The starting design is a 65-residue minibinder that lays a sheet and a helix against an archaeal CYTH domain-containing protein. All structures and binding outcomes here are computed, with no measurements behind them.

Target: MFVDDHVEIERRFLVDGREEKPWREGSEVLLIEQHYNVGKHLKMRAGALWFDDTKFAALTQSEIEFLAKNTAWTTRLRKRNETYVLTYKSRISNDTAIELEWVVEAAHALALLASGPFPSIEKTRYVLTGSDGMVWEVDEFEGGLAGLILAEVELPSSQTEVVLPPWTGQEITGLASWSNHALAETLTL

Starting binder: MSEITRTEFKDLNGITFYIDEYYDDEGELHFNIIITSDDDDEDTNKSIAKLAVRFMRERRREEQQ

Co-folded model of the target and the binder:
Amino acid sequence: MFVDDHVEIERRFLVDGREEKPWREGSEVLLIEQHYNVGKHLKMRAGALWFDDTKFAALTQSEIEFLAKNTAWTTRLRKRNETYVLTYKSRISNDTAIELEWVVEAAHALALLASGPFPSIEKTRYVLTGSDGMVWEVDEFEGGLAGLILAEVELPSSQTEVVLPPWTGQEITGLASWSNHALAETLTL
Amino acid sequence: MSEITRTEFKDLNGITFYIDEYYDDEGELHFNIIITSDDDDEDTNKSIAKLAVRFMRERRREEQQ
């Protein structure tokens, strides 16, 4: 049983940056580009995900079982600084998702992206620790969503109490319309 | 921070959300979305998110002219 190894539990919020943006000081900074629906070009065979004749990601047995069992995947290729990560994500409750991830070679990632266009977003992510020791990710969007700020906190369990920073606005946990995928799709309209 | 400009979005039941826009100390345009209904309904949030994205995109285009 490997559910915990692939389970992500998080809460998400709109962010109020009108007065101050304290997350910008002392935080780890990640430059992120994300491209959605890339999975339509990938096929599972022989224990791996393939883009044409290129082996994109080798699969563990638990990953094979998750891919076979779940029917609704959000698929994404993320460039995080200089690293490309393929993600298959399937939400199982308001705050919980199954998330499969693989680091992929840049040349393979770029070849897949050339088969686009794909719905996409760009954001700068600030990673910081709250007063309760919880790790927050504050995303300042760029490009077509420039000026929007959202935040996430990843939790060890759904019952974890979180001290909300004063810059958190309305909680949007589990609202698919506020997901990065939905926002990327809305930009294409 | 610059002065805040607020745009109200309404339906038959009153204001459903606001967007506050402002420029930061570096001159970059930012938005704050304030949802006034305590509604976790997905259809309502779909409408809010769609309108907010379109508003921000149009304002960004105007900013670039």
């Amino acid at each position: 049983m490997f559910v915990d190894d692939h389970v992500e539990i998080e809460r998400r919020f709109l962010v109020d940056g009108r007065e101050e943006k304290p997350w910008r000081e002392g935080s780890e900074v990640l430059l992120i580009e994300q491209h959605y629906n890339v999975g339509k070009h990938l096929k599972m065979r022989a224990g791996a995900l393939w883009f044409d004749d290129t082996k994109f990601a080798a699969l563990t047995q638990s990953e094979i079982e998750f891919l076979a069992k779940n029917t609704a995947w959000t698929t994404r290729l993320r460039k995080r600084n200089e690293t490309y990560v393929l993600t298959y994500k399937s939400r199982i409750s308001n705050d919980t998702a199954i998330e499969l991830e693989w680091v992929v070679e840049a040349a393979h990632a770029l070849a897949l992206l050339a088969s686009g266009p794909f719905p996409s977003i760009e954001k700068t992510r600030y990673v910081l620790t709250g007063s309760d020791g919880m790790v927050w990710e504050v995303d300042e969007f760029e490009g077509g969503l420039a000026g929007l700020i959202l935040a996430e906190v990843e939790l060890p369990s759904s019952q974890t109490e979180v001290v909300l920073p004063p810059w958190t606005g309305q909680e949007i946990t589990g609202l698919a319309s506020w997901s990065n995928h939905a926002l990327a799709e809305t930009l294409t309209l | 921070m610059s002065e805040i400009t607020r745009t109200e979005f309404k339906d038959l039941n009153g204001i459903t959300f606001y967007i506050d826009e402002y420029y930061d100390d570096e001159g970059e345009l930012h938005f704050n979305i304030i949802i006034t209904s305590d509604d976790d309904d997905e259809d309502t949030n779909k409408s809010i998110a769609k309108l907010a994205v379109r508003f921000m995109r149009e304002r960004r285009r105007e900013e670039q002219q």

The binder's N-terminus and second strand cover the target's charged stretch around R18. Its third strand meets the backbone of target G147, and its helix runs past target L175, S177 and W178. Each variant changes the incumbent, meaning the best binder design so far.

## Variant 1: Y22I and V53A

Binder Y22 rests on target G17 and R18 and hydrogen-bonds to K21 and the G17 backbone, while V53 touches target L145 and T186. The predicted verdict is greatly reduced binding. No reliable pose emerges, but isoleucine cannot replace tyrosine's hydroxyl, and alanine offers less packing surface.

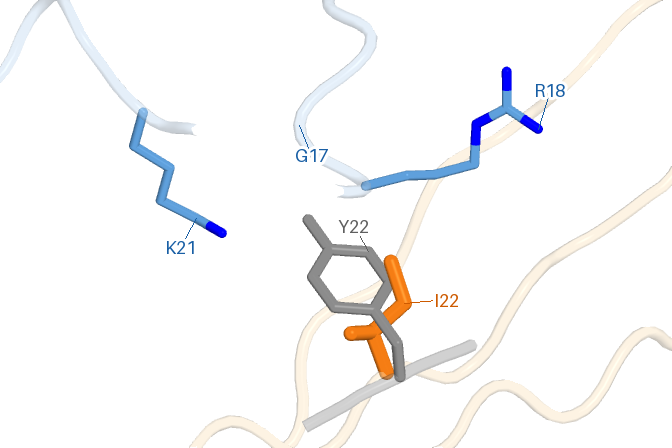
Y22I is shown by target G17, R18 and K21, with the old side chain gray, the new one orange and target residues blue. In every panel, a dashed line is a polar contact in that particular model; the text counts only contacts that most of the models share.

## Variant 2: D20R and I35T

Binder D20 forms a salt bridge with target R18, and I35 lies against target L14 and Q170. These changes are expected to lower affinity sharply. The binder's placement becomes uncertain; plausibly, arginine repels target R18 while threonine weakens a hydrophobic contact.

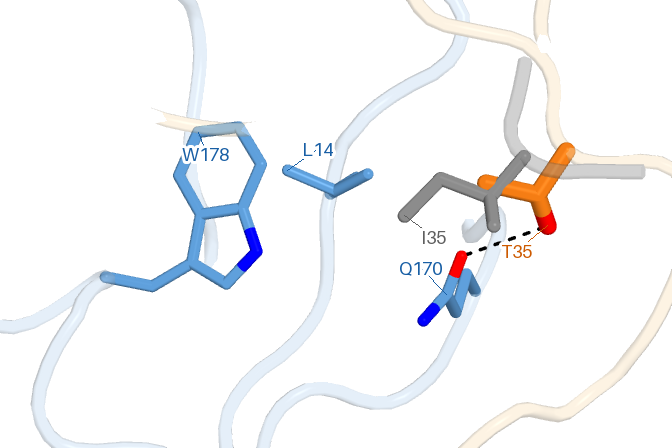
I35T appears beside target L14, Q170 and W178.

## Variant 3: D20P and F31V

Binder D20 pairs with target R18, while F31 sits on target G147 and shares a backbone hydrogen bond with it. Computed binding is far weaker, with no dependable pose. Proline removes the charge and a backbone NH, so it may disturb both the salt bridge and the second strand.

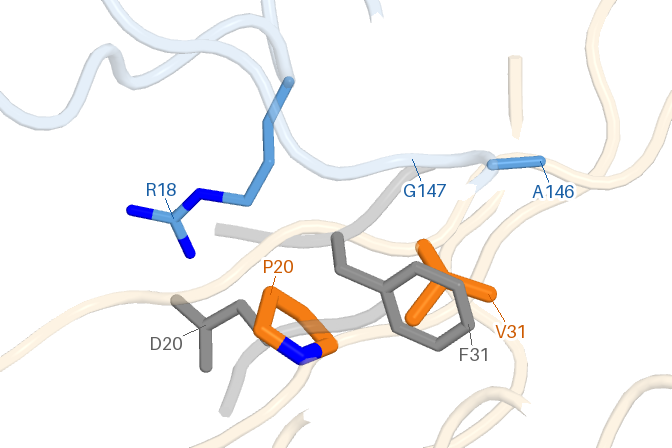
F31V and D20P are drawn with target R18, A146 and G147.

## Variant 4: D20E and N32D

Binder D20 bridges to target R18, and third-strand N32 touches target D16 and R18. Modelled in complex, this variant seems a much weaker binder. E20 keeps the bridge, but D32 puts negative charge near target D16. Repulsion is a likely contributor, though the longer glutamate may also cost something.

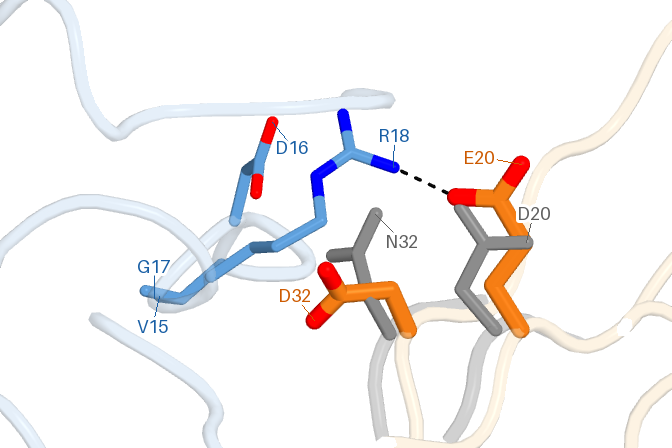
N32D and D20E are shown along target V15 through R18.

## Variant 5: I4D and R6L

Binder I4 leans on target R18, and binder R6 holds a like charge near that same arginine. Predicted affinity turns out lower. D4 gains a salt bridge to target R18 and L6 makes no lasting contact, while binder M1 and D20 lose their packing there. The better charge match may not repay that loss.

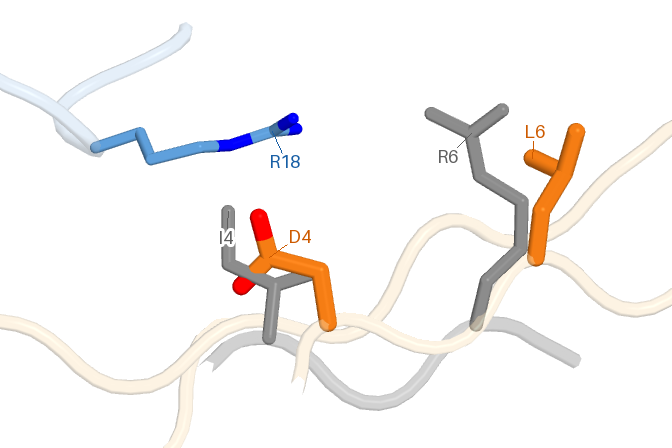
I4D and R6L appear with target R18.

## Variant 6: E42Q and A49I

On the binder helix, E42 touches target L175 and hydrogen-bonds to A176 and S177, while A49 meets target S177 and W178. The calculation suggests poorer binding. I49 reaches target W178, L183 and T186, but Q42 loses the bond to the target's A176 backbone. An acid may suit the start of this target helix better, or isoleucine may be too bulky.

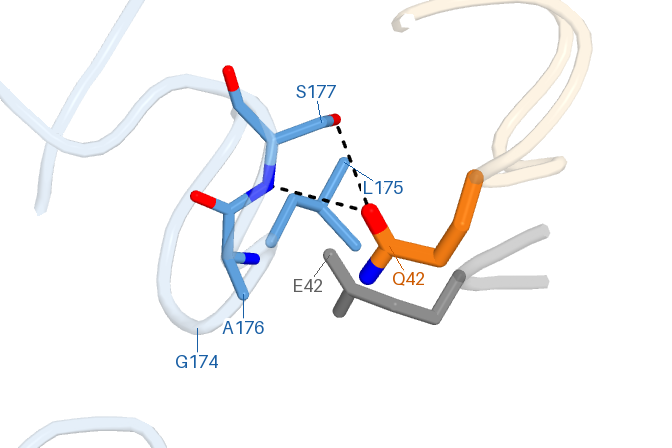
E42Q is drawn beside target G174 through S177.

## Variant 7: M1W and R60I

Binder M1 touches target R18 and E19, and R60 hydrogen-bonds to the backbone of target A146. The computed verdict is reduced binding. W1 finds no stable partner, and I60 contacts target L145 and A146 without the hydrogen bond. The new hydrophobic contact apparently fails to cover these losses.

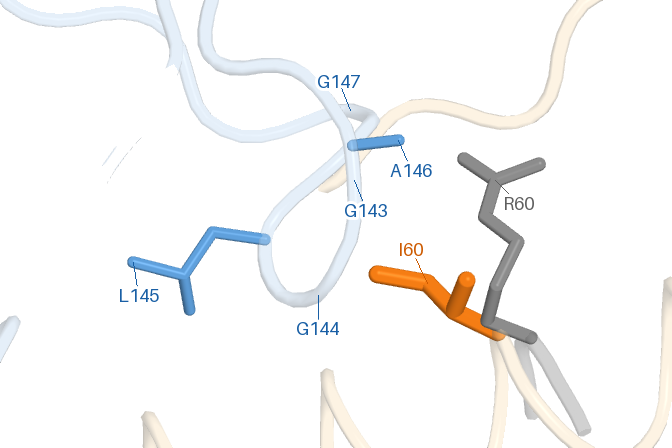
R60I is shown against the target loop from G143 to G147.

## Variant 8: F31M and A49F

Binder F31 pairs with the backbone of target G147, and A49 sits against target S177 and W178. The changes are expected to cut affinity substantially. F49 extends to target L183 and T186, the pose shifts, and M31 bonds to the backbone of target A146 and L148 instead. Binder Y22 also leaves target G17 and R18, suggesting that the new fit comes at the sheet's expense.

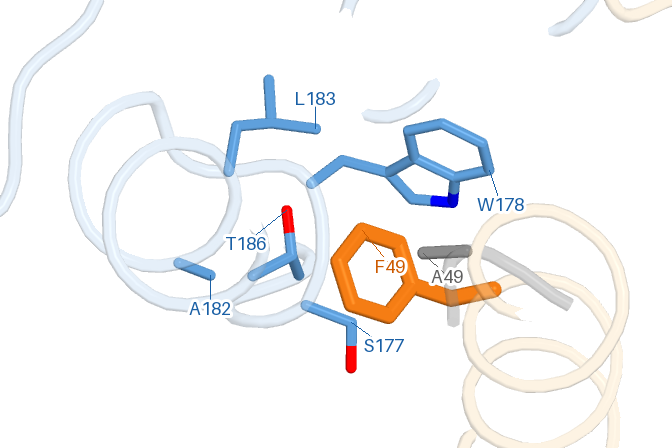
A49F appears among target S177, W178, L183 and T186.

## Variant 9: N32K and V53Y

Binder N32 lies against target D16 and R18, and V53 against target L145 and T186. Binding is computed to be far weaker. With no trustworthy pose, reasons are tentative: lysine could repel target R18, and tyrosine could overfill valine's space.

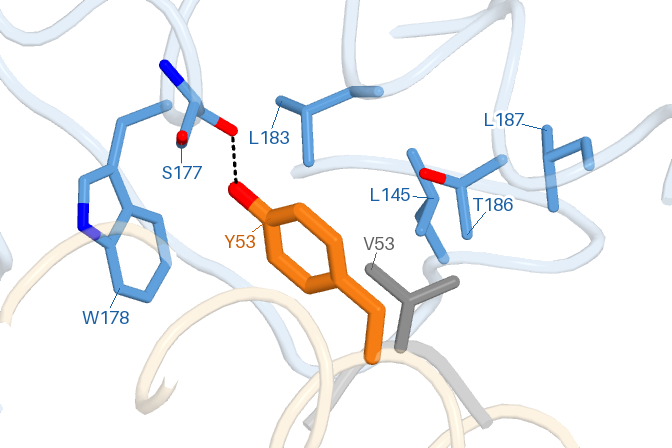
V53Y is shown with nearby target residues, including L145, T186 and L187.

## Variant 10: E42D and K46G

Binder E42 hydrogen-bonds to target A176 and S177, while K46 only grazes that serine. The modelled variant seems about as good a binder, and the starting design stays the incumbent. D42 preserves the hydrogen bonds and the G46 backbone bonds to target S177, so a shorter acid appears sufficient.

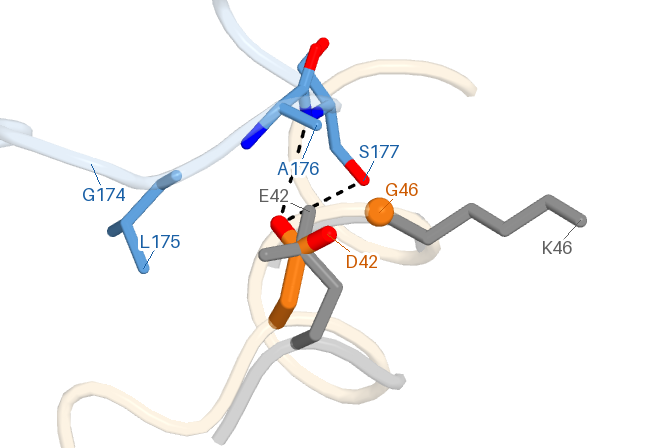
E42D and K46G are drawn by target G174 through S177.

## Variant 11: N32T and A49V

Binder N32 contacts target D16 and R18, and A49 contacts target S177 and W178. Predicted affinity comes out higher, making this the incumbent. Both new residues keep the same partners, so the contacts do not explain the gain. Threonine may favor the strand, and valine may fit more snugly against target W178.

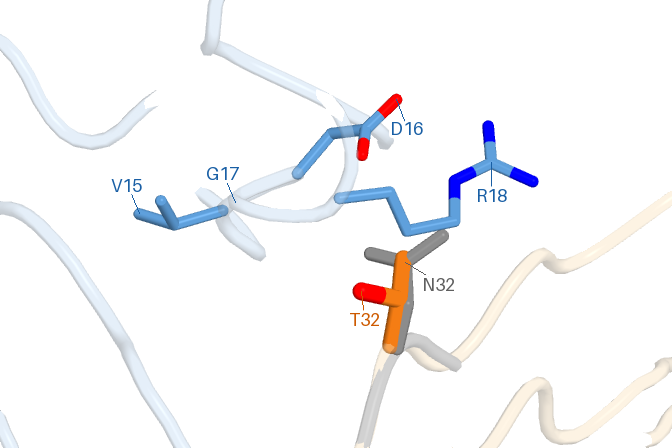
N32T appears alongside target V15 through R18.

## Variant 12: N45H and V49T

Binder N45 touches target L175 and hydrogen-bonds to W178, while V49 rests on target S177 and W178. Modelling suggests essentially unchanged binding, and neither change is kept. The contacts persist, probably because histidine can also hydrogen-bond and threonine closely matches valine's shape.

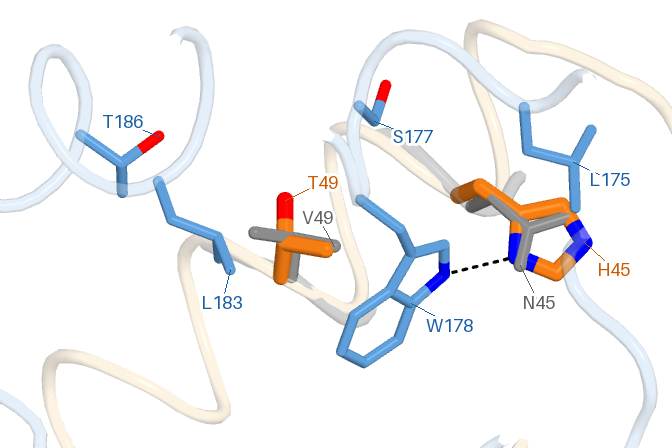
N45H and V49T are shown near target L175, S177 and W178.

## Variant 13: D20Y and T32D

Binder D20 supplies the salt bridge to target R18, and T32 touches target D16 and R18. The prediction is greatly reduced binding. Y20 hardly reaches target R18; D32 takes over the bridge but sits near target D16. Moving the acid there probably adds repulsion.

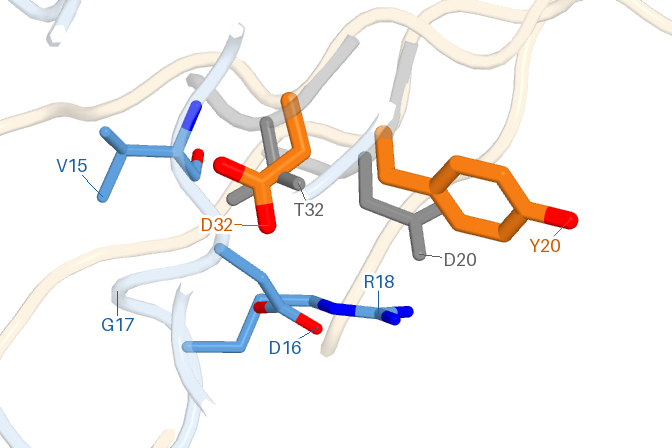
T32D and D20Y are drawn with target V15 through R18.

## Variant 14: E28R and H30M

On the binder's third strand, E28 has no consistent target contact and H30 touches target K21. These changes are expected to raise affinity, and both join the incumbent. M30 spans target K21, G147 and I149, and binder Y22 now also packs against K21. This broader packing is the likelier explanation, since R28 brings a like charge near target R24, but neither change is tested alone.

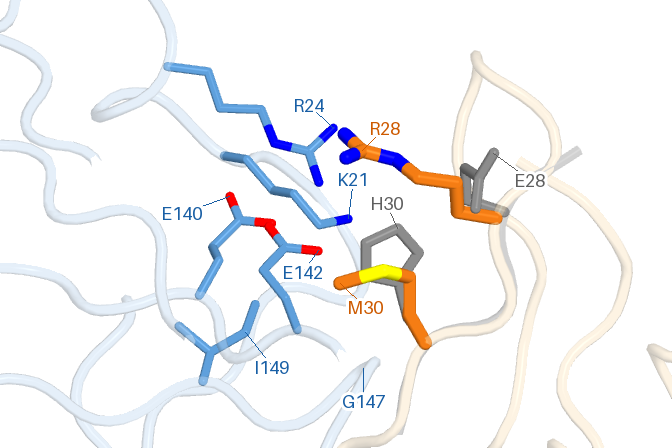
H30M and E28R appear with target K21, R24, E140, E142, G147 and I149.

## Variant 15: I34V and D40S

Binder I34 only brushes target R18, as loop residue D40 does target L175. Computed affinity turns out about the same, so the incumbent stands. Both replacements remain marginal to the interface, which probably explains the tolerance.

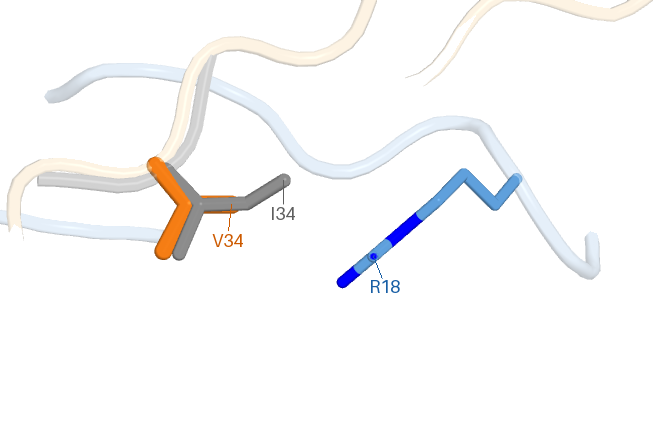
I34V is shown near target R18.

## What the target wants

The best design carries E28R, H30M, N32T and A49V, and is predicted to bind far better than the start, with a confidently modelled interface.

Final binder: MSEITRTEFKDLNGITFYIDEYYDDEGRLMFTIIITSDDDDEDTNKSIVKLAVRFMRERRREEQQ

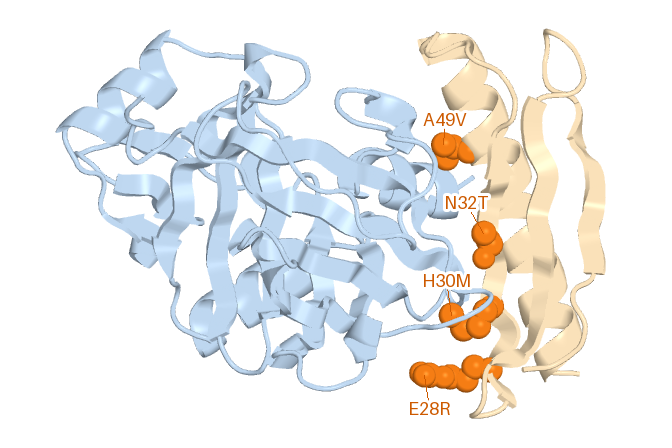
The final complex shows the target in pale blue, the binder in pale orange and the side chains changed from the start as orange spheres.

On the binder's sheet, the predictions favor aspartate at 20 facing target R18, a hydrogen-bonding tyrosine at 22, a flexible hydrophobic residue at 30 and a small neutral one at 32. Binder F31 holds the backbone pairing with target G147, while I33 and I35 cover target L14.

On the helix, they favor an acid at 42 for target A176 and S177, a hydrogen-bonding residue at 45 for target W178, valine-sized side chains at 49 and 53, and keeping arginine at 60.

They disfavor replacing binder D20, putting either charge at 32, or placing aromatic bulk at 49 or 53. Because every change comes in a pair, these preferences for single positions remain inferences.